The target is small ribosomal subunit protein bS20 from Planctomycetota.

Target sequence: MPNSKSAEKRVRQNKKQNAVNNHRKRLIKEGTRQFMNAVLEGDVVKAELQLRSATAILDRVAGKRTIHPNTAARRKSLLARKLNALRSPTANVVVTKPGKSKAKASKTA

Starting antibody Fv, each chain numbered sequentially: VH: QVQLQQPGAELVKPGASVRLSCKASGYISDSFGMYWVRQRPGQGLQSIGGISLKNLKTNFNERFKTKATLTVDKSSSIAYLQLNSLTSEDSAVYYCTRFEVLKKLKISEYWGQGTLVTVSA VL: DIQMTQTTSSLSASLGDRVTISCRASQDIMDILNWYQQKPDGTVKLLIYYADSLASGVSSRFSGSGSGTDYSLTIKNLEQEDIATYFCQQLFDLPRTFGGGTKLEIK

This is the structural model for those sequences.
Amino acid sequence: MPNSKSAEKRVRQNKKQNAVNNHRKRLIKEGTRQFMNAVLEGDVVKAELQLRSATAILDRVAGKRTIHPNTAARRKSLLARKLNALRSPTANVVVTKPGKSKAKASKTA
Amino acid sequence: QVQLQQPGAELVKPGASVRLSCKASGYISDSFGMYWVRQRPGQGLQSIGGISLKNLKTNFNERFKTKATLTVDKSSSIAYLQLNSLTSEDSAVYYCTRFEVLKKLKISEYWGQGTLVTVSA
Amino acid sequence: DIQMTQTTSSLSASLGDRVTISCRASQDIMDILNWYQQKPDGTVKLLIYYADSLASGVSSRFSGSGSGTDYSLTIKNLEQEDIATYFCQQLFDLPRTFGGGTKLEIK
């Protein structure tokens, strides 16, 4: 016969694991928000610092299997591309300097 | 407490240019920029582009890259959207918006009431 | 560009109802998604930022959820003032892009 203490233990363990997983997912969200705030501000130095933090959170949470390692890798790649775009001149930059060539704006990466 | 003031309407002729203003009341931080959105009659919201107040860099939706110019006058707290070579397809309401990060990662975003641009022959 | 799809363009509901409006991104936008209310007079207001955070001064009857590519806005205990068009917007990549909108009517 199944024992009710065994069933109660399983319920407590499931609630505890769900709470831990939700906390880890919140950490990812907060790290991503901090990085994206720096990107939206245009602050390269702050964005570089926040990328390291967000990357570490993604790696740690994937290592604990709260998210799939492939999801973590894809998201790290997405964030890294955002930082690279922030560092690079944009074809859409409007400048007042004479003779700015449109050739850069027409090239595709 | 930021408010964005836009003129209510502009009537312009085809081929002309227009410069739309967006005056921010209250403190202007250089942390974020001003962003512009178009809404044609009976249609949804369409991003035009934005200008960062920190470094004055702009970004544009590709379809507006040659149509629009964004500038800002920090001393008067006014952002400008200039639209060139107007056609009837440019008749729309043009909104300005301002995105800010507050303490504890809270976000505020303020919208102007929009300027109705009518391009008529 | 990241495409944002709101498959329901119009929705009719009764006072007191709970409604859910869906928004799908063409790629992972990592919860960097806002919800806006546009009243019939054209006034636009931020409701939800970063997928699930309630904007200041917005009723707790509004909530956001979702992750990755799939997001939703929920309005509970529907009121007459909720007659509006609701837009999602991704801010993850430039250019920022909006969904097509979902018009909510009270029957």

No binding was measured; all structures and outcomes here are computed predictions.

## Variant 1

Heavy Asn59 has no steady target contact, and light Gln27 grazes target Leu78. What happens to predicted affinity when heavy N59Q and light Q27M enter the starting design, the first parent?

Prediction: Affinity holds steady. Heavy Gln59 just reaches target Asn92, and light Met27 still only grazes Leu78. Such glancing contacts probably count for little, and the parent stays.

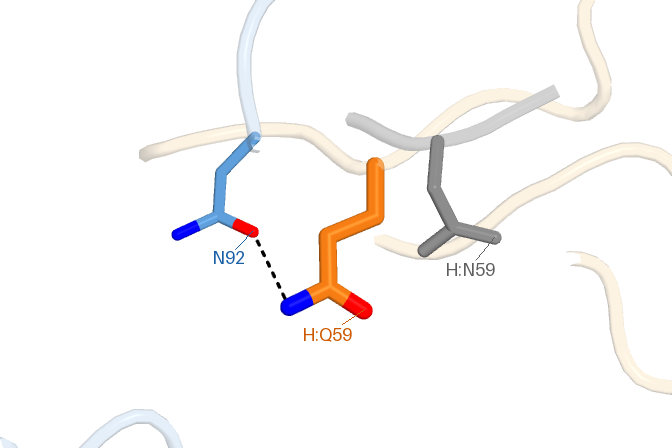
Heavy N59Q beside target Asn92, with the old side chain gray, the new one orange and the target blue. These views use one predicted model apiece and draw its polar contacts as dashes; a bond that most other predictions lack is treated as absent in the text.

## Variant 2

Light Tyr50 packs against target Arg33, shares a backbone hydrogen bond with it, and hydrogen-bonds to target Asn37. Does light Y50W, with heavy N59T at the noncontacting Asn59, enhance predicted binding?

Prediction: No, it reduces binding. Heavy Thr59 makes no lasting contact. Light Trp50 packs on target Thr32 and Arg33 and forms a backbone hydrogen bond with Lys29, but the Asn37 bond disappears. The pose shifts, costing light Asp31 its salt bridge to target Lys29. The larger ring, lacking a hydroxyl, may fit poorly.

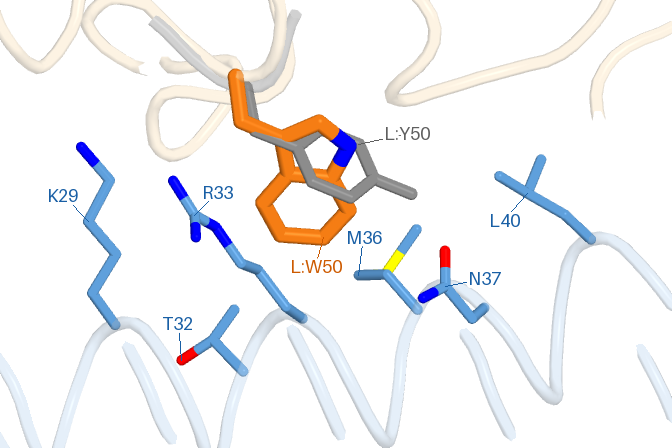
Light Y50W near target Lys29, Arg33 and Asn37.

## Variant 3

Heavy Ser31 brushes target Glu41, and light Leu91 brushes target Met36 and Leu40. If heavy S31R and light L91V were the only differences from the parent, would predicted binding remain the same?

Prediction: Yes, about the same. Heavy Arg31 skims target Leu40 and Glu41 without forming a salt bridge, and light Val91 skims only Met36. Both seem too peripheral to matter, so neither is kept.

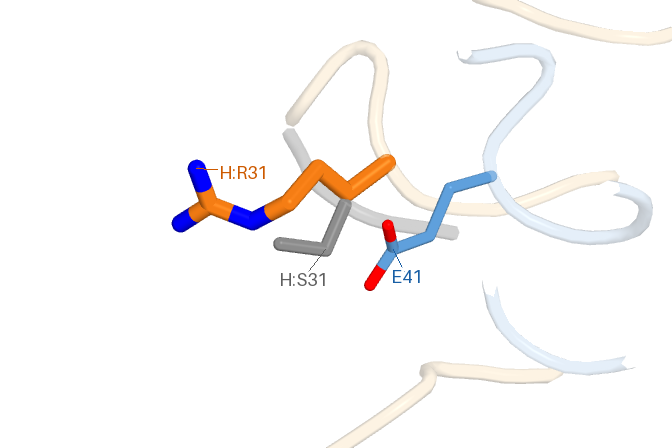
Heavy S31R beside target Glu41.

## Variant 4

Light Ser53 hydrogen-bonds to target Arg33. Light Phe92 packs against target Met36, Leu78, Leu79 and Lys82, with a backbone hydrogen bond to Lys82. What do light S53N and F92T do to predicted affinity?

Prediction: Affinity falls. Light Asn53 loses the hydrogen bond, and Thr92 keeps only the backbone bond. Threonine is probably too small to cover this hydrophobic patch, though either change could be responsible. A new salt bridge from light Asp93 to target Arg81 does not compensate.

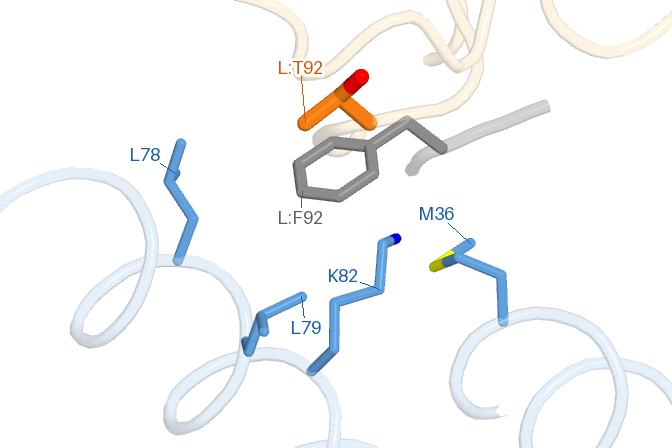
Light F92T among target Met36, Leu78, Leu79 and Lys82.

## Variant 5

Heavy Ser31 lies at the edge of target Glu41, while light Tyr50 engages target Arg33 and Asn37. Does combining heavy S31R with light Y50F enhance predicted binding?

Prediction: No, it reduces binding. Light Phe50 retains the Arg33 contacts but has no hydroxyl to offer Asn37. Heavy Arg31 again only skims the target and was tolerated in variant 3, so the missing hydroxyl is the likelier cause.

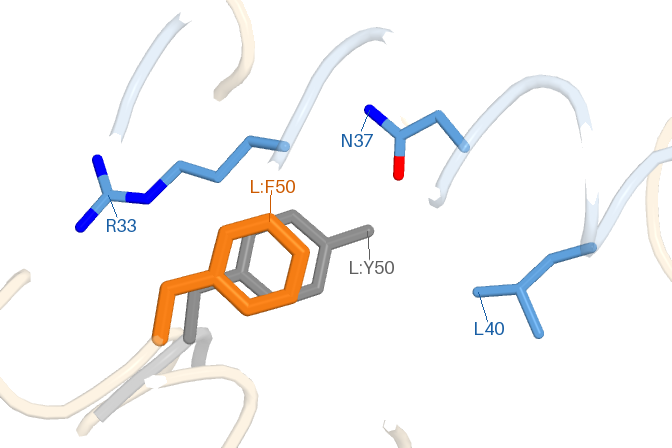
Light Y50F near target Arg33, Asn37 and Leu40.

## Variant 6

Heavy Lys54 packs against target Asp43 and forms a salt bridge with it; light Leu91 grazes target Met36 and Leu40. With heavy K54R and light L91I, would predicted binding remain the same?

Prediction: No, it would increase, and this variant becomes the parent. The pose shifts, heavy Arg54 only brushes target Glu41 and Asp43, and light Ile91 grazes the same residues as before. With a salt bridge lost, the contacts do not explain the gain.

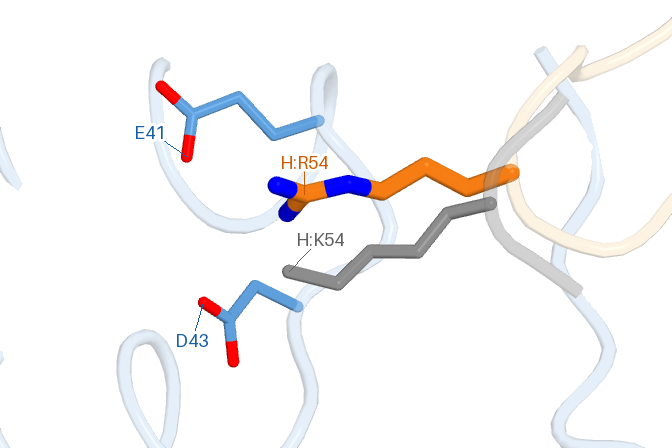
Heavy K54R near target Glu41 and Asp43.

## Variant 7

In this parent, neither heavy Phe32 nor heavy Ser52 touches the target consistently. What happens to predicted affinity with heavy F32K and S52A?

Prediction: Affinity holds steady, and the parent stays. Neither new residue finds a lasting contact. Heavy Phe32 packed on target Leu40 and Glu41 in the starting design, but now appears dispensable.

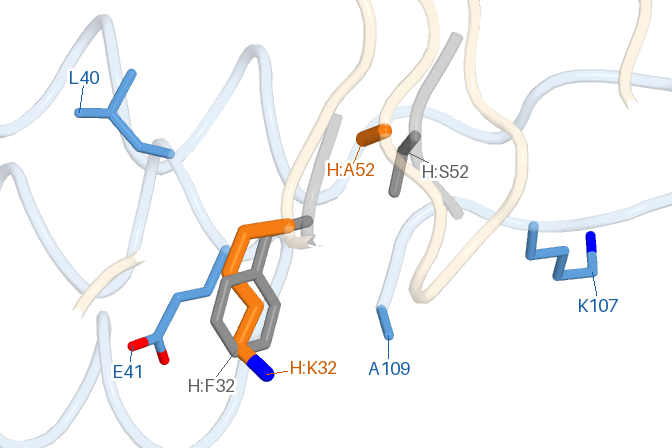
Heavy F32K and S52A with target Leu40 and Glu41.

## Variant 8

Heavy Lys57 hydrogen-bonds to the backbone of target Leu86 and packs on Pro89; light Tyr50 still holds target Arg33 and Asn37. Does heavy K57L with light Y50W enhance predicted binding?

Prediction: No, it reduces binding. Heavy Leu57, whose side chain cannot hydrogen-bond, rests on target Asn92. Light Trp50 keeps only its packing on Arg33. Both positions give up hydrogen bonds, so both may contribute.

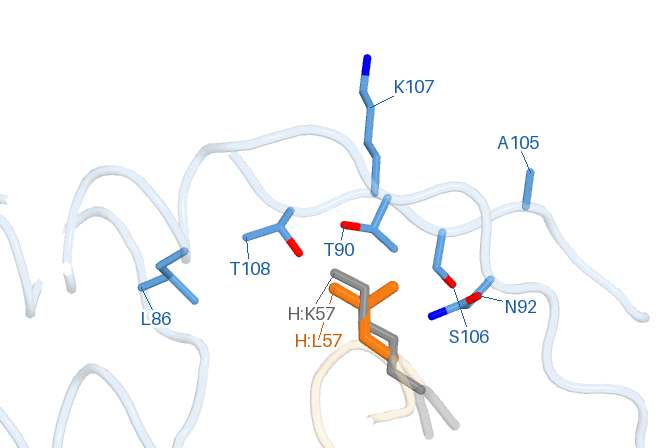
Heavy K57L near target Leu86, Thr90 and Asn92.

## Variant 9

Heavy Phe99 packs on target Leu40, and light Tyr50 bonds to target Arg33 and Asn37. If heavy F99M and light Y50F were the only differences, would predicted binding remain the same?

Prediction: No, it would decrease. Heavy Met99 still packs on Leu40. Light Phe50 adds packing against Asn37 and Leu40 but forfeits the Asn37 hydrogen bond. Every Tyr50 replacement so far loses that bond and fares worse, suggesting it matters, although none was tested alone.

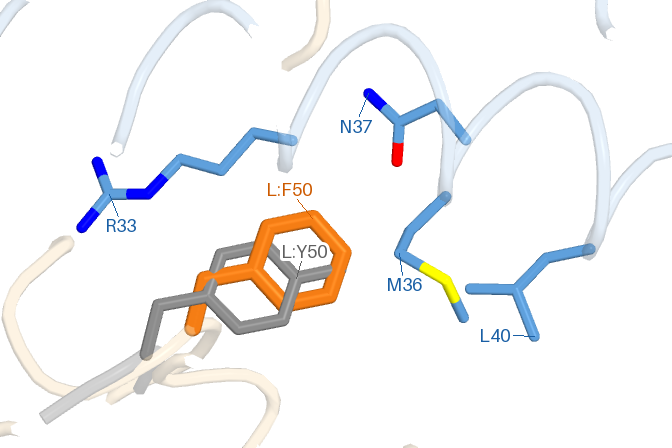
Light Y50F among target Arg33, Met36, Asn37 and Leu40.

## Variant 10

Heavy Leu56 and Thr58 have no steady target contacts. What happens to predicted affinity when heavy L56I and T58H are introduced?

Prediction: Affinity barely moves, and neither change is kept. Heavy Ile56 stays clear, while His58 packs on target Asn92. Heavy Asn55 gains a hydrogen bond to the backbone of target Gly42, but light Phe92 slips off target Met36, so gains and losses may cancel.

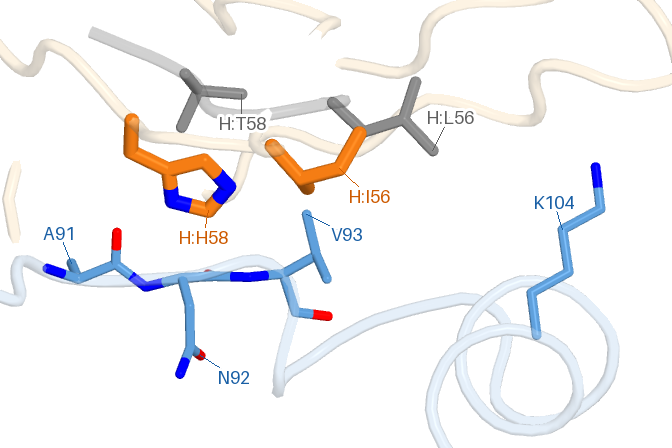
Heavy T58H and L56I near target Ala91, Asn92 and Val93.

## Variant 11

Heavy Arg54 brushes target Glu41 and Asp43, and light Ile32 packs on target Thr32 and Met36. Does heavy R54T with light I32M enhance predicted binding?

Prediction: No, it reduces binding. Heavy Thr54 packs on Glu41 and hydrogen-bonds to its backbone, but removes a positive charge beside two acidic residues. Light Met32 keeps Met36 and loses Thr32, perhaps fitting less snugly than branched isoleucine. The two effects cannot be separated.

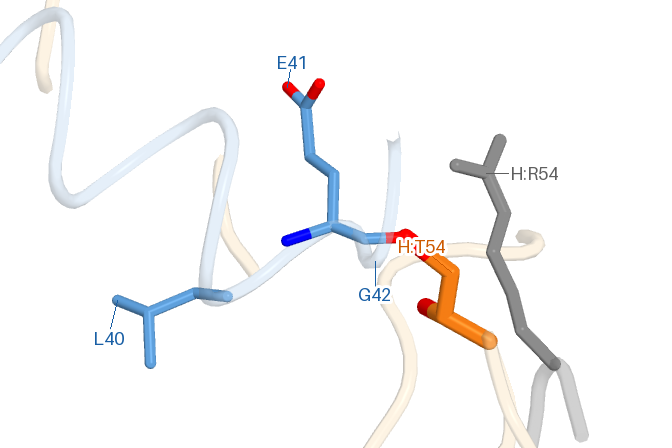
Heavy R54T near target Leu40, Glu41 and Gly42, with the old binder laid onto the new pose.

## Variant 12

Heavy Asn59 makes no steady contact, whereas light Met30 packs on target Thr32, Arg75 and Leu79. With heavy N59Y and light M30W, would predicted binding remain the same?

Prediction: No, it would decrease sharply. Heavy Tyr59 grazes target Val39 and Leu40, and light Trp30 keeps the methionine's partners. However, the pose shifts: heavy Val101 leaves target Glu41, and light Phe92 leaves target Met36. Either bulky ring may be pushing the surfaces out of register.

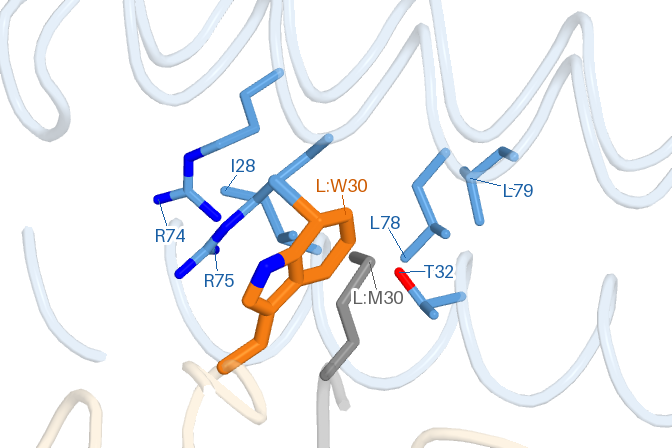
Light M30W among target Thr32, Arg75 and Leu79.

## Variant 13

Heavy Tyr35 has no steady contact, and heavy Asn55 just touches target Gly42. What happens to predicted affinity with heavy Y35M and N55A?

Prediction: Affinity holds steady, so the parent stays. Heavy Met35 remains out of contact, and Ala55 settles against Gly42, probably burying too little surface to help.

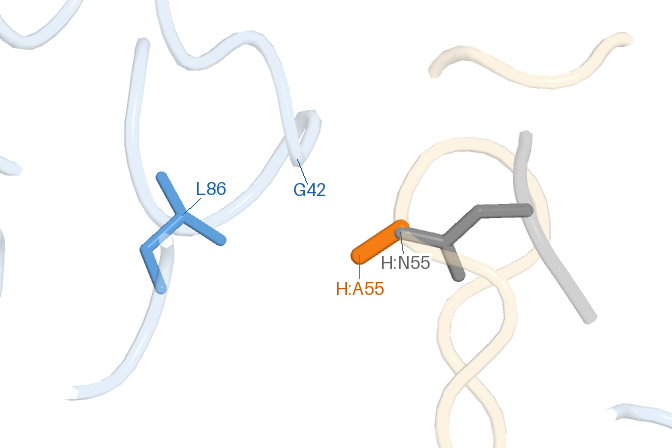
Heavy N55A near target Gly42 and Leu86, with the old binder laid onto the new pose.

## Variant 14

Heavy Ser52 lacks a steady contact, and heavy Phe99 packs on target Leu40. Does pairing heavy S52I with F99L enhance predicted binding?

Prediction: Yes, it enhances binding, and this variant becomes the parent. Heavy Ile52 lightly touches target Val39 through Gly42, while Leu99 preserves the Leu40 packing. Isoleucine may reach a partly hydrophobic surface that serine and alanine miss, but the credit belongs to the pair.

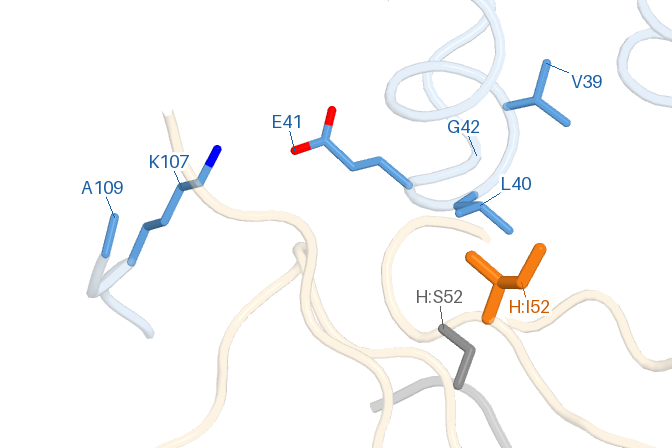
Heavy S52I near target Val39, Leu40, Glu41 and Gly42.

## Variant 15

Heavy Gly33 makes no steady contact, and heavy Thr58 now packs on target Val94. If heavy G33S and T58I were the only differences, would predicted binding remain the same?

Prediction: Yes, about the same, and the parent stays. Heavy Ser33 gains no contact, while Ile58 packs on target Val93 and Val94. These lie in the target's tail, which may be too mobile to reward extra packing.

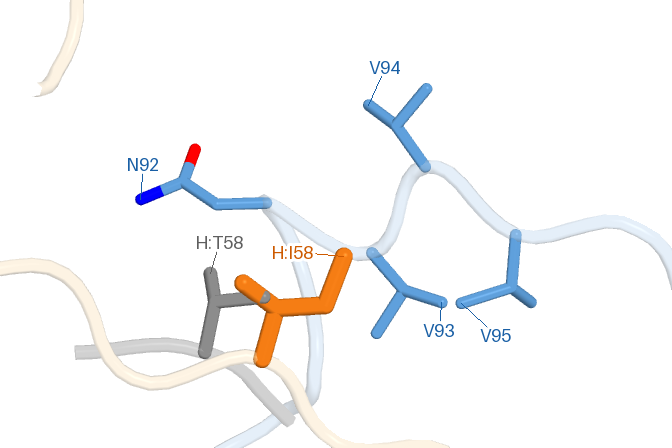
Heavy T58I beside target Asn92 through Val95.

## Variant 16

Heavy Lys57 hydrogen-bonds to the backbone of target Leu86 and Ser88 and packs on Thr90; heavy Thr58 rests on target Val94. What happens to predicted affinity with heavy K57Q and T58I?

Prediction: Affinity holds steady, and neither change is kept. Heavy Gln57 hydrogen-bonds to the backbone of target Ala85 and packs on Leu86, while Ile58 moves to target Asn92. A hydrogen-bond donor at heavy 57 may suffice without a charge.

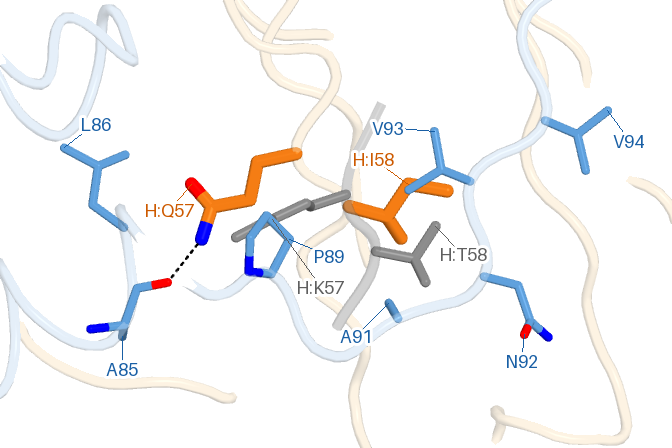
Heavy K57Q and T58I near target Ala85, Leu86 and Asn92.

## What the target favors

The best design is variant 14, carrying heavy S52I, K54R and F99L and light L91I. It is predicted to bind far better than the starting design.

Final sequence: VH: QVQLQQPGAELVKPGASVRLSCKASGYISDSFGMYWVRQRPGQGLQSIGGIILRNLKTNFNERFKTKATLTVDKSSSIAYLQLNSLTSEDSAVYYCTRLEVLKKLKISEYWGQGTLVTVSA VL: DIQMTQTTSSLSASLGDRVTISCRASQDIMDILNWYQQKPDGTVKLLIYYADSLASGVSSRFSGSGSGTDYSLTIKNLEQEDIATYFCQQIFDLPRTFGGGTKLEIK

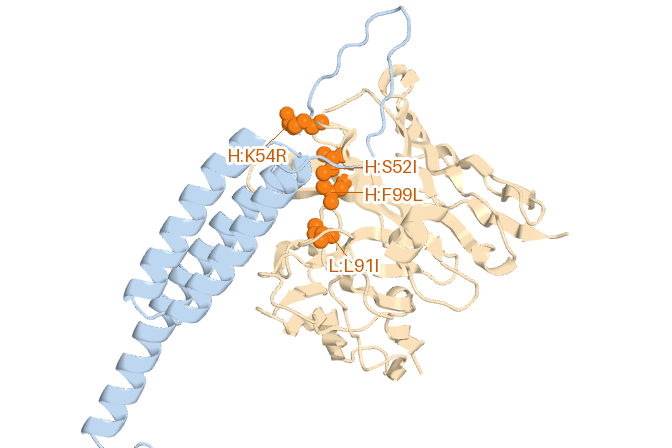
The final complex, target pale blue and binder pale orange, with side chains that differ from the start as orange spheres.

The predictions favor a light chain that keeps its hold on the target's helices. Light Tyr50 supplies a ring for target Arg33 and a hydroxyl for Asn37, and light Ser53 also bonds to Arg33. Light Phe92, Met30 and Ile32 cover the largely hydrophobic surface of target Thr32, Met36, Leu78 and Leu79. Around them, light Asp28, Asp31, Asp52 and Asp93 pair with target Lys29, Arg33, Arg74, Arg75 and Lys82, though these aspartates were never varied.

On the heavy chain, the predictions favor aliphatic residues at 52, 99 and 101 around target Leu40. They also favor arginine at 54, which in the final model bonds to the backbone of target Glu41 beside Asp43, and a donor at 57 for the backbone near target Leu86. Extra packing on the target's tail brings no clear predicted gain.

Because changes came in pairs, individual effects remain inferred. Still, the predictions argue against replacing light Tyr50, shrinking light Phe92 while disturbing Ser53, or putting bulky rings at light 30 and heavy 59 together.